# Fitting a nanobody to an MmcQ-like protein

How does a binder grip a surface that is partly greasy and partly polar? Covering hydrophobic side chains favors association, but burying a polar group is costly unless it finds a hydrogen-bond partner. This site on an MmcQ-like protein from Micrococcales presents both kinds of chemistry across its strands and loops.

The target sequence: MFTIEDAMTACAAFPATELSYPFGEDTPVFKVVGKVFAVLDAEQGPGRITLKADPEDAKALVSTFAEVIPGYHMNKKHWITVALPSATVPAEDLIRDSWELVVAGLPRHQRPQG

The starting binder, a 122-residue nanobody: QVQLQESGGGLVQPGGSLRLSCSASGSTSKIFSMGWYRQALGKQRELVANINVFEITDYIDSVKGRFTISRDNAKNMVYLQMNSLKPEDTAVYFCNAEVFSHFWDPDPEHYWGQGTQVTVSS

Predicted complex (target, then binder):
Amino acid sequence: MFTIEDAMTACAAFPATELSYPFGEDTPVFKVVGKVFAVLDAEQGPGRITLKADPEDAKALVSTFAEVIPGYHMNKKHWITVALPSATVPAEDLIRDSWELVVAGLPRHQRPQG
Amino acid sequence: QVQLQESGGGLVQPGGSLRLSCSASGSTSKIFSMGWYRQALGKQRELVANINVFEITDYIDSVKGRFTISRDNAKNMVYLQMNSLKPEDTAVYFCNAEVFSHFWDPDPEHYWGQGTQVTVSS
């Protein structure tokens, strides 16, 4: 089972990751070089994480997994929301993919070293 | 409550450019996103471009590469730079702000400006 706590740990482990709470204690936001790559719902009860995804992957994930919906309050072509905990969705890989996608959008000289 | 004030509309020839501006006032601290919708005569209002507090943008496909949305958070302003305008872009353009009390709220409130006319005609 990949939990909301596992997601917090995974997000925090990437280079140049910044954690903040712009929407309050129950909504952790992770950024890399000022750009969001993960928004978590850490309220009491089931958790959620919103992540960037390649548009074709986002479509496939939403159609394949009941736990995955189009990104909550985000661009739905490029963002997904994953319900946690999950035993079936490869959430750790999706978190890494989100960070990598955001980094790839940065100017090369601003990209964190790995 | 949020009040939105638009400017920058007008008449322009095909291939021309316009820059729309929208200022927000009132209870602006809870604005999650701002954007532009348009409504052509006899048609439903449609999203054109949106930008949220994370600066994540969304565009309708027909304007990608021609329109750019940007945001000045210090001034509570949003801008729409419209280049390579086509007659099909003719519409009333409305500024919109989405407000919610909690990020995970499924039903945000929408606030609207009065609309500004953009006419692209040869």

Residues are numbered sequentially along each chain, without an antibody numbering scheme. The target offers valines in its strands at 29, 36 and 39, while its loops carry Phe23 and a stretch running Tyr72, His73, Met74 and Asn75. The nanobody faces them with its three binding loops, CDR1, CDR2 and CDR3.

Every structure and effect on binding here is computed, a judgment of a predicted interface rather than a measurement. Each mutant is made from, and compared with, the best design so far, called the parent sequence.

## Ser33Met and Asp58Thr

Are Ser33Met and Asp58Thr worth adopting together? Yes, predicted binding improves, and both are carried forward.

In CDR1, Ser33 has no steady contact, whereas the longer methionine lies against the target's His73. In CDR2, threonine gives up the aspartate's hydrogen bond to the target's Asn75 and only grazes that residue and Met74. Elsewhere, the binder's Asn52 gains a hydrogen bond to the His73 backbone, while its Pro108 leaves His73. A better fit around the histidine may be responsible, but neither change can be credited separately.

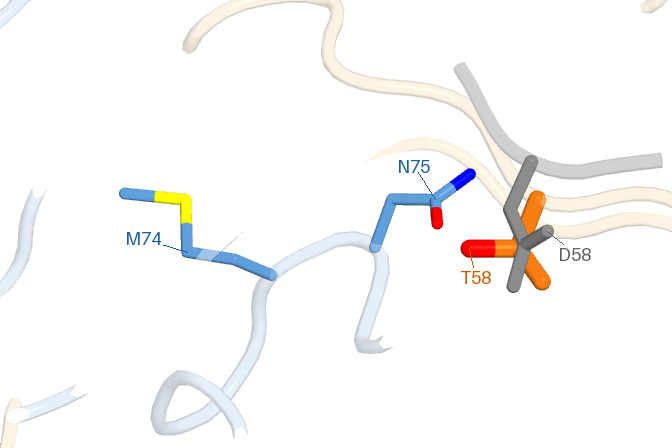
Asp58Thr beside the target's Met74 and Asn75, with the old side chain gray, the new one orange and target residues blue. In every panel, a dashed line is a polar contact in that particular model; a bond that most other predictions lack is treated as absent in the text.

## Asn52Leu

Is binding diminished in the Asn52Leu mutant? Yes, the prediction falls sharply, so the asparagine stays.

In the parent, this CDR2 residue hydrogen-bonds to the backbone of the target's His73. Leucine is similar in size but has no polar group to offer, and the mutant yields no reliable bound structure. Leaving that backbone without a partner is a plausible cause.

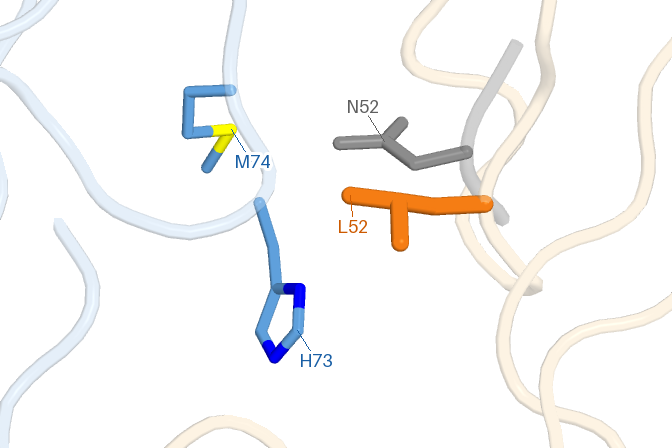
Asn52Leu with the target's His73 and Met74.

## Phe32Lys and Ile56Val

Will Phe32Lys and Ile56Val let the binder engage the target more strongly? No, far less strongly in the model, and both are dropped.

Phe32 in CDR1 rests on the target's Phe23, and Ile56 in CDR2 touches its Met74, Asn75 and Trp79. One change puts a charge in place of an aromatic ring, and the other shortens a hydrophobic side chain. Either could loosen the fit, and the mutant's placement is too uncertain to say more.

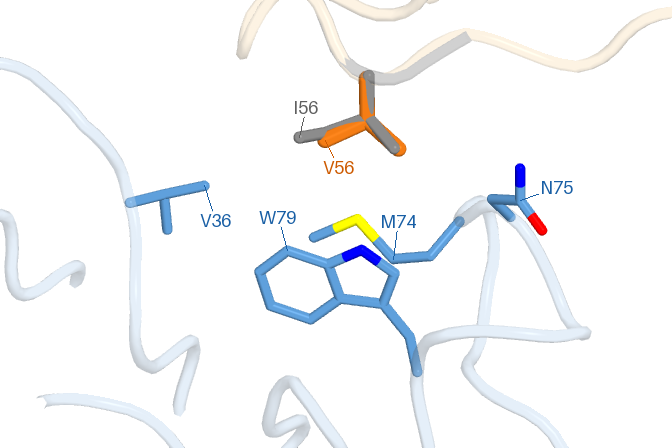
Ile56Val with the target's Val36, Met74, Asn75 and Trp79.

## Phe100Asn

Were the binder to carry Phe100Asn, how would it fare? Likely better than the parent sequence, so the change is kept.

This CDR3 phenylalanine leans on the target's His73, which the small, polar asparagine hardly reaches. The binder also loses Ile56's contact with the target's Asn75 and Asp105's backbone hydrogen bond to His73. These losses do not explain the gain, though they suggest that a ring is unnecessary here.

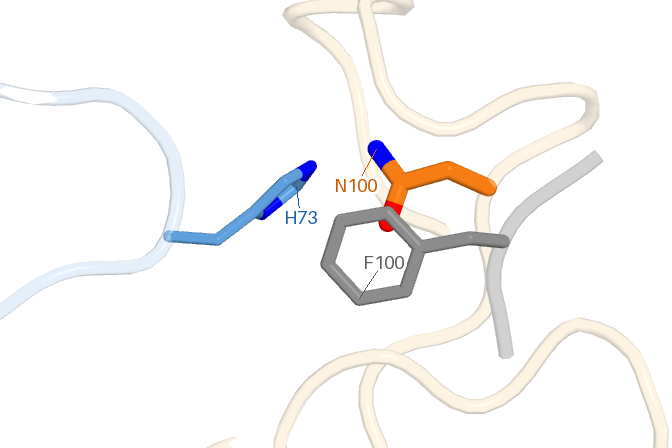
Phe100Asn beside the target's His73.

## Asn52Ile and Phe103Ala

Would Asn52Ile and Phe103Ala be worth keeping? No, predicted binding declines steeply, and neither is retained.

Isoleucine cannot make Asn52's hydrogen bond to the target's His73 backbone. Alanine removes a CDR3 ring that lies against the target's Phe23, Thr27, Val39 and His73. No dependable complex emerges. The result echoes Asn52Leu, but the blame cannot be divided between these two changes.

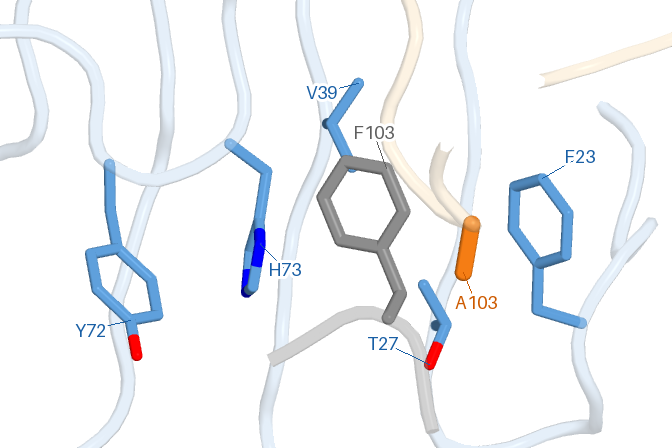
Phe103Ala with the target's Phe23, Thr27, Val39, Tyr72 and His73.

## Phe103Thr and Asp105Ser

Do Phe103Thr and Asp105Ser diminish binding? Yes, severely by this prediction, and the parent stands.

Of the phenylalanine's partners on the target, threonine keeps only Thr27, and its backbone hydrogen bond moves from His73 to Glu43. Ser105 brushes the target's Tyr72 and His73, where the aspartate had no steady contact. Between them, the binder's Trp104 loses the target's Leu40, Arg48 and Thr81. Despite some new contacts elsewhere, the pair appears to unseat CDR3.

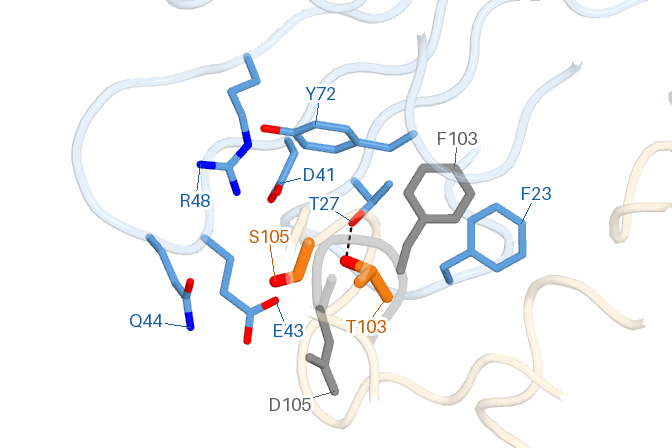
Phe103Thr and Asp105Ser with the target's Phe23, Thr27, Asp41, Glu43, Gln44, Arg48 and Tyr72.

## Phe103Tyr

Will Phe103Tyr give a stronger hold on the target? Yes, a stronger one is predicted, and the tyrosine joins the parent sequence.

The ring still meets the target's Phe23, Thr27, Val39 and His73, and the backbone hydrogen bond to His73 survives. Tyrosine preserves the flat aromatic surface while adding a hydroxyl. That group has no identified hydrogen-bond partner on the target, so the contacts leave the improvement unexplained.

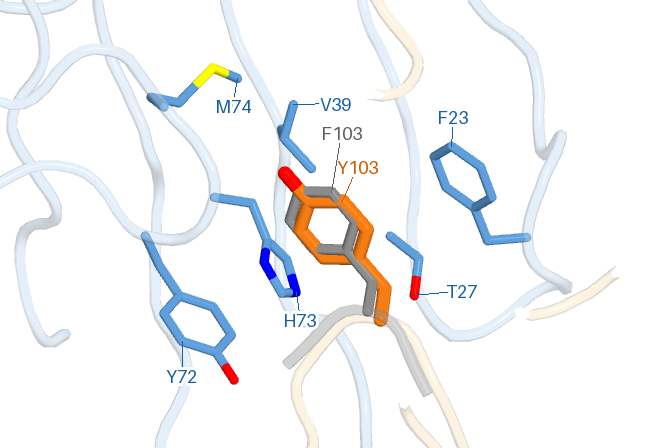
Phe103Tyr with the target's Phe23, Thr27, Val39, Tyr72, His73 and Met74.

## Val99Ser

How would a binder with Val99Ser compare with its parent? It is expected to do better, and the serine is carried forward.

Neither side chain at this CDR3 position makes steady contact with the target. Replacing a branched hydrophobic residue with a small polar one might alter how the loop sits, but any such indirect effect is conjecture.

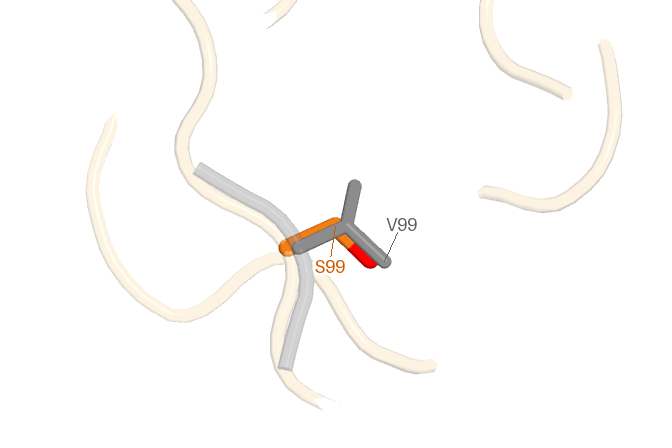
Val99Ser, with no target residue close enough to be drawn.

## Val53Ala

If Val53Ala were adopted, would it help binding? No, computed binding declines, and the valine remains.

Both residues touch the target's Phe23 from CDR2. Alanine is two carbons smaller, so it probably covers the ring less fully. A contact can persist while contributing less.

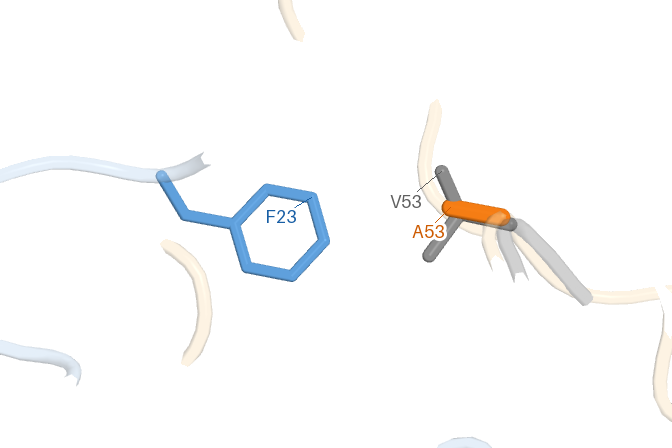
Val53Ala beside the target's Phe23.

## Phe32Tyr

Does Phe32Tyr weaken binding? No, the prediction is about the same, and the parent keeps its phenylalanine.

Either ring sits against the target's Phe23 and His73. This CDR1 position seems to have room for a hydroxyl without benefiting from it, unlike position 103, where the same substitution is favored.

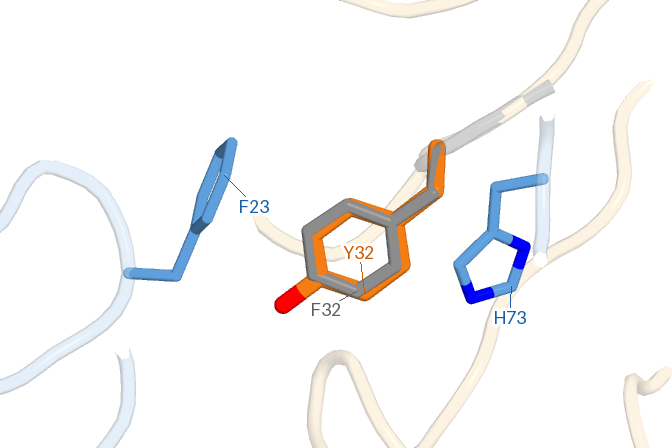
Phe32Tyr with the target's Phe23 and His73.

## Tyr103Phe and His110Asn

Will Tyr103Phe and His110Asn make the binder engage more strongly? No, less strongly as modelled, so both are set aside.

Phenylalanine retains the tyrosine's contacts, and position 110 in CDR3 has no steady partner with either side chain. The binder's Thr58, which rests on the target's Asn75 in this parent, loses that contact. The decline agrees with the earlier preference for tyrosine, although His110Asn may contribute.

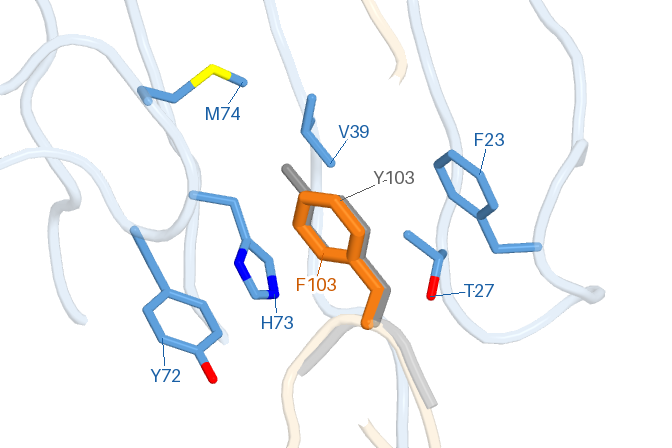
Tyr103Phe with the target's Phe23, Thr27, Val39, Tyr72, His73 and Met74.

## Tyr103Val

How would the binder fare with Tyr103Val? Likely far worse than the parent, which keeps its tyrosine.

The mutant has no trustworthy bound arrangement. Valine is hydrophobic but short and branched, and probably cannot span the target's Phe23, Thr27, Val39 and His73 as a ring does. Greasiness alone seems insufficient here.

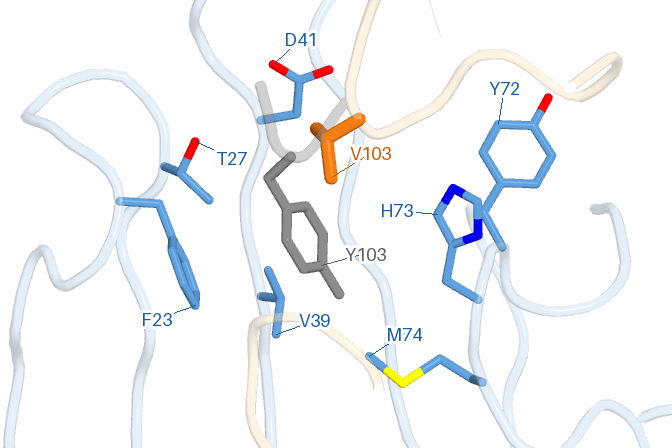
Tyr103Val with the target's Phe23, Thr27, Val39, Asp41, Tyr72, His73 and Met74.

## Trp104Glu

Is Trp104Glu a change worth keeping? No, predicted binding drops drastically, and it is discarded.

This CDR3 tryptophan spreads across the target's Thr27, Val39, Leu40, Asp41, Arg48, Tyr72 and Thr81, and hydrogen-bonds to the Leu40 backbone. Glutamate could in principle pair with Arg48, but it sacrifices the broad indole and would bring a negative charge near Asp41. Those costs may explain why the mutant cannot be placed with confidence.

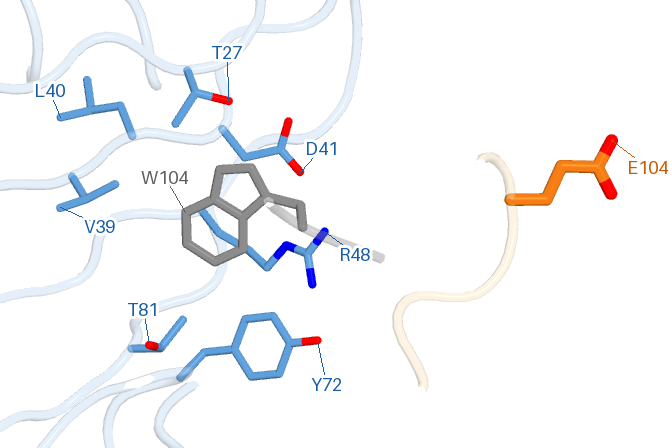
Trp104Glu, laid onto the parent's pose, with the target's Thr27, Val39, Leu40, Asp41, Arg48, Tyr72 and Thr81.

## Ile56Tyr

Is binding reduced by Ile56Tyr? Yes, greatly in the prediction, so isoleucine stays.

Tyrosine still contacts the target's Met74 and Trp79, but the binder's neighboring Thr57 loses its backbone hydrogen bond to the target's Asn75. The bulkier ring may push this part of CDR2 out of position.

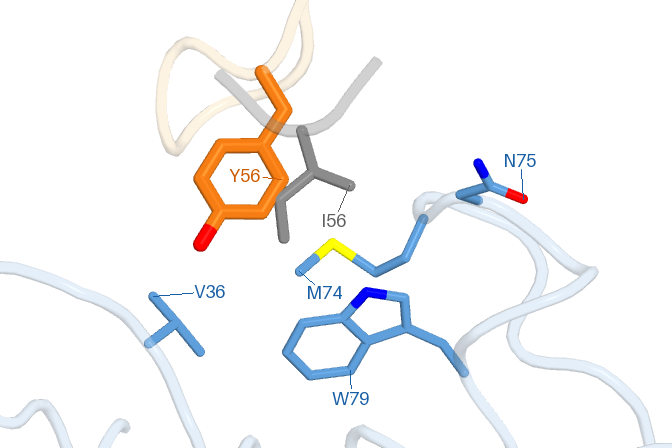
Ile56Tyr with the target's Val36, Met74, Asn75 and Trp79.

## Tyr103Arg

Will Tyr103Arg strengthen the binder's grip? No, a much weaker one is expected, and the change is rejected.

No convincing complex is found. Arginine has length to spare, but it substitutes a flexible, charged chain for the ring that meets the target's Phe23, Thr27, Val39 and His73. None of these offers a negative charge in return, which may add to the cost of losing the ring.

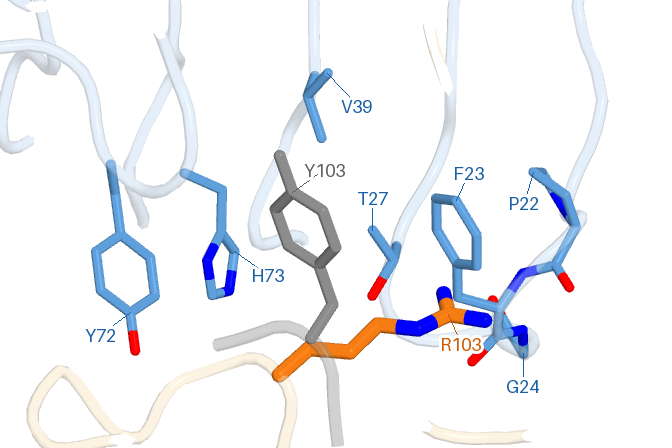
Tyr103Arg, laid onto the parent's pose, with the target's Pro22, Phe23, Gly24, Thr27, Val39, Tyr72 and His73.

## Ile56Tyr and Asp105Asn

Were the binder to carry both Ile56Tyr and Asp105Asn, how would it do? Likely far worse than the parent, so neither is adopted.

Tyr56 now reaches the target's Lys35 and Val36 as well as Met74 and Trp79, and hydrogen-bonds to the Val36 backbone. Asn105 keeps the aspartate's backbone hydrogen bond to the target's Tyr72. The binder's Lys64 also moves away from the like-charged Lys77 on the target. Yet the binder loses its hydrogen bonds from Thr57 to Asn75 and from Asn100 to Tyr72. Since Ile56Tyr alone fares similarly, it may be enough to account for the result.

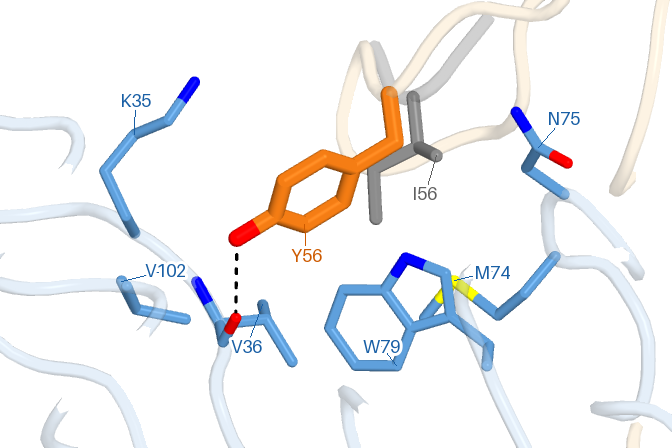
Ile56Tyr with the target's Lys35, Val36, Met74, Asn75, Trp79 and Val102.

## What this target asks of a binder

The best design overall carries Ser33Met, Asp58Thr, Val99Ser, Phe100Asn and Phe103Tyr. Its interface is confidently modelled, and its predicted binding is far better than the starting nanobody's.

Its sequence: QVQLQESGGGLVQPGGSLRLSCSASGSTSKIFMMGWYRQALGKQRELVANINVFEITTYIDSVKGRFTISRDNAKNMVYLQMNSLKPEDTAVYFCNAESNSHYWDPDPEHYWGQGTQVTVSS

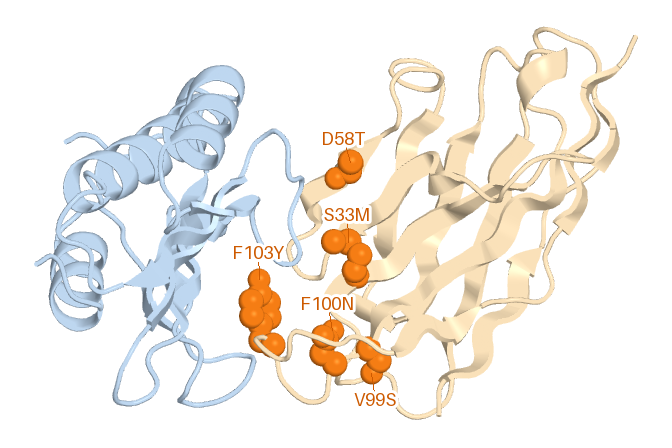
The final complex, with the target pale blue, the binder pale orange and the side chains that differ from the start as orange spheres.

The predictions favor neighboring aromatics in CDR3. Position 103 needs a ring, preferably tyrosine, against the target's Phe23, Thr27, Val39 and His73. Trp104 covers the adjoining strand surface and bonds to the target's Leu40 backbone. Small polar residues are favored at binder positions 99 and 100.

In CDR2, the models favor Asn52 for its hydrogen bond to the target's His73 backbone, valine over alanine at 53, and Ile56 against the target's Met74 and Trp79. The binder's Phe54 lies across the target's Phe23, Val29, Val36, Val39 and Met74, though no mutant tests it. In CDR1, position 32 accepts phenylalanine or tyrosine, and Met33 is favored as a pair with CDR2's Thr58.

The predictions argue against small or charged replacements at 103, glutamate at 104, hydrophobic residues at 52 and tyrosine at 56. They favor hydrophobic side chains that fit closely while preserving the binder's hydrogen bonds to the target's loop from Tyr72 to Asn75.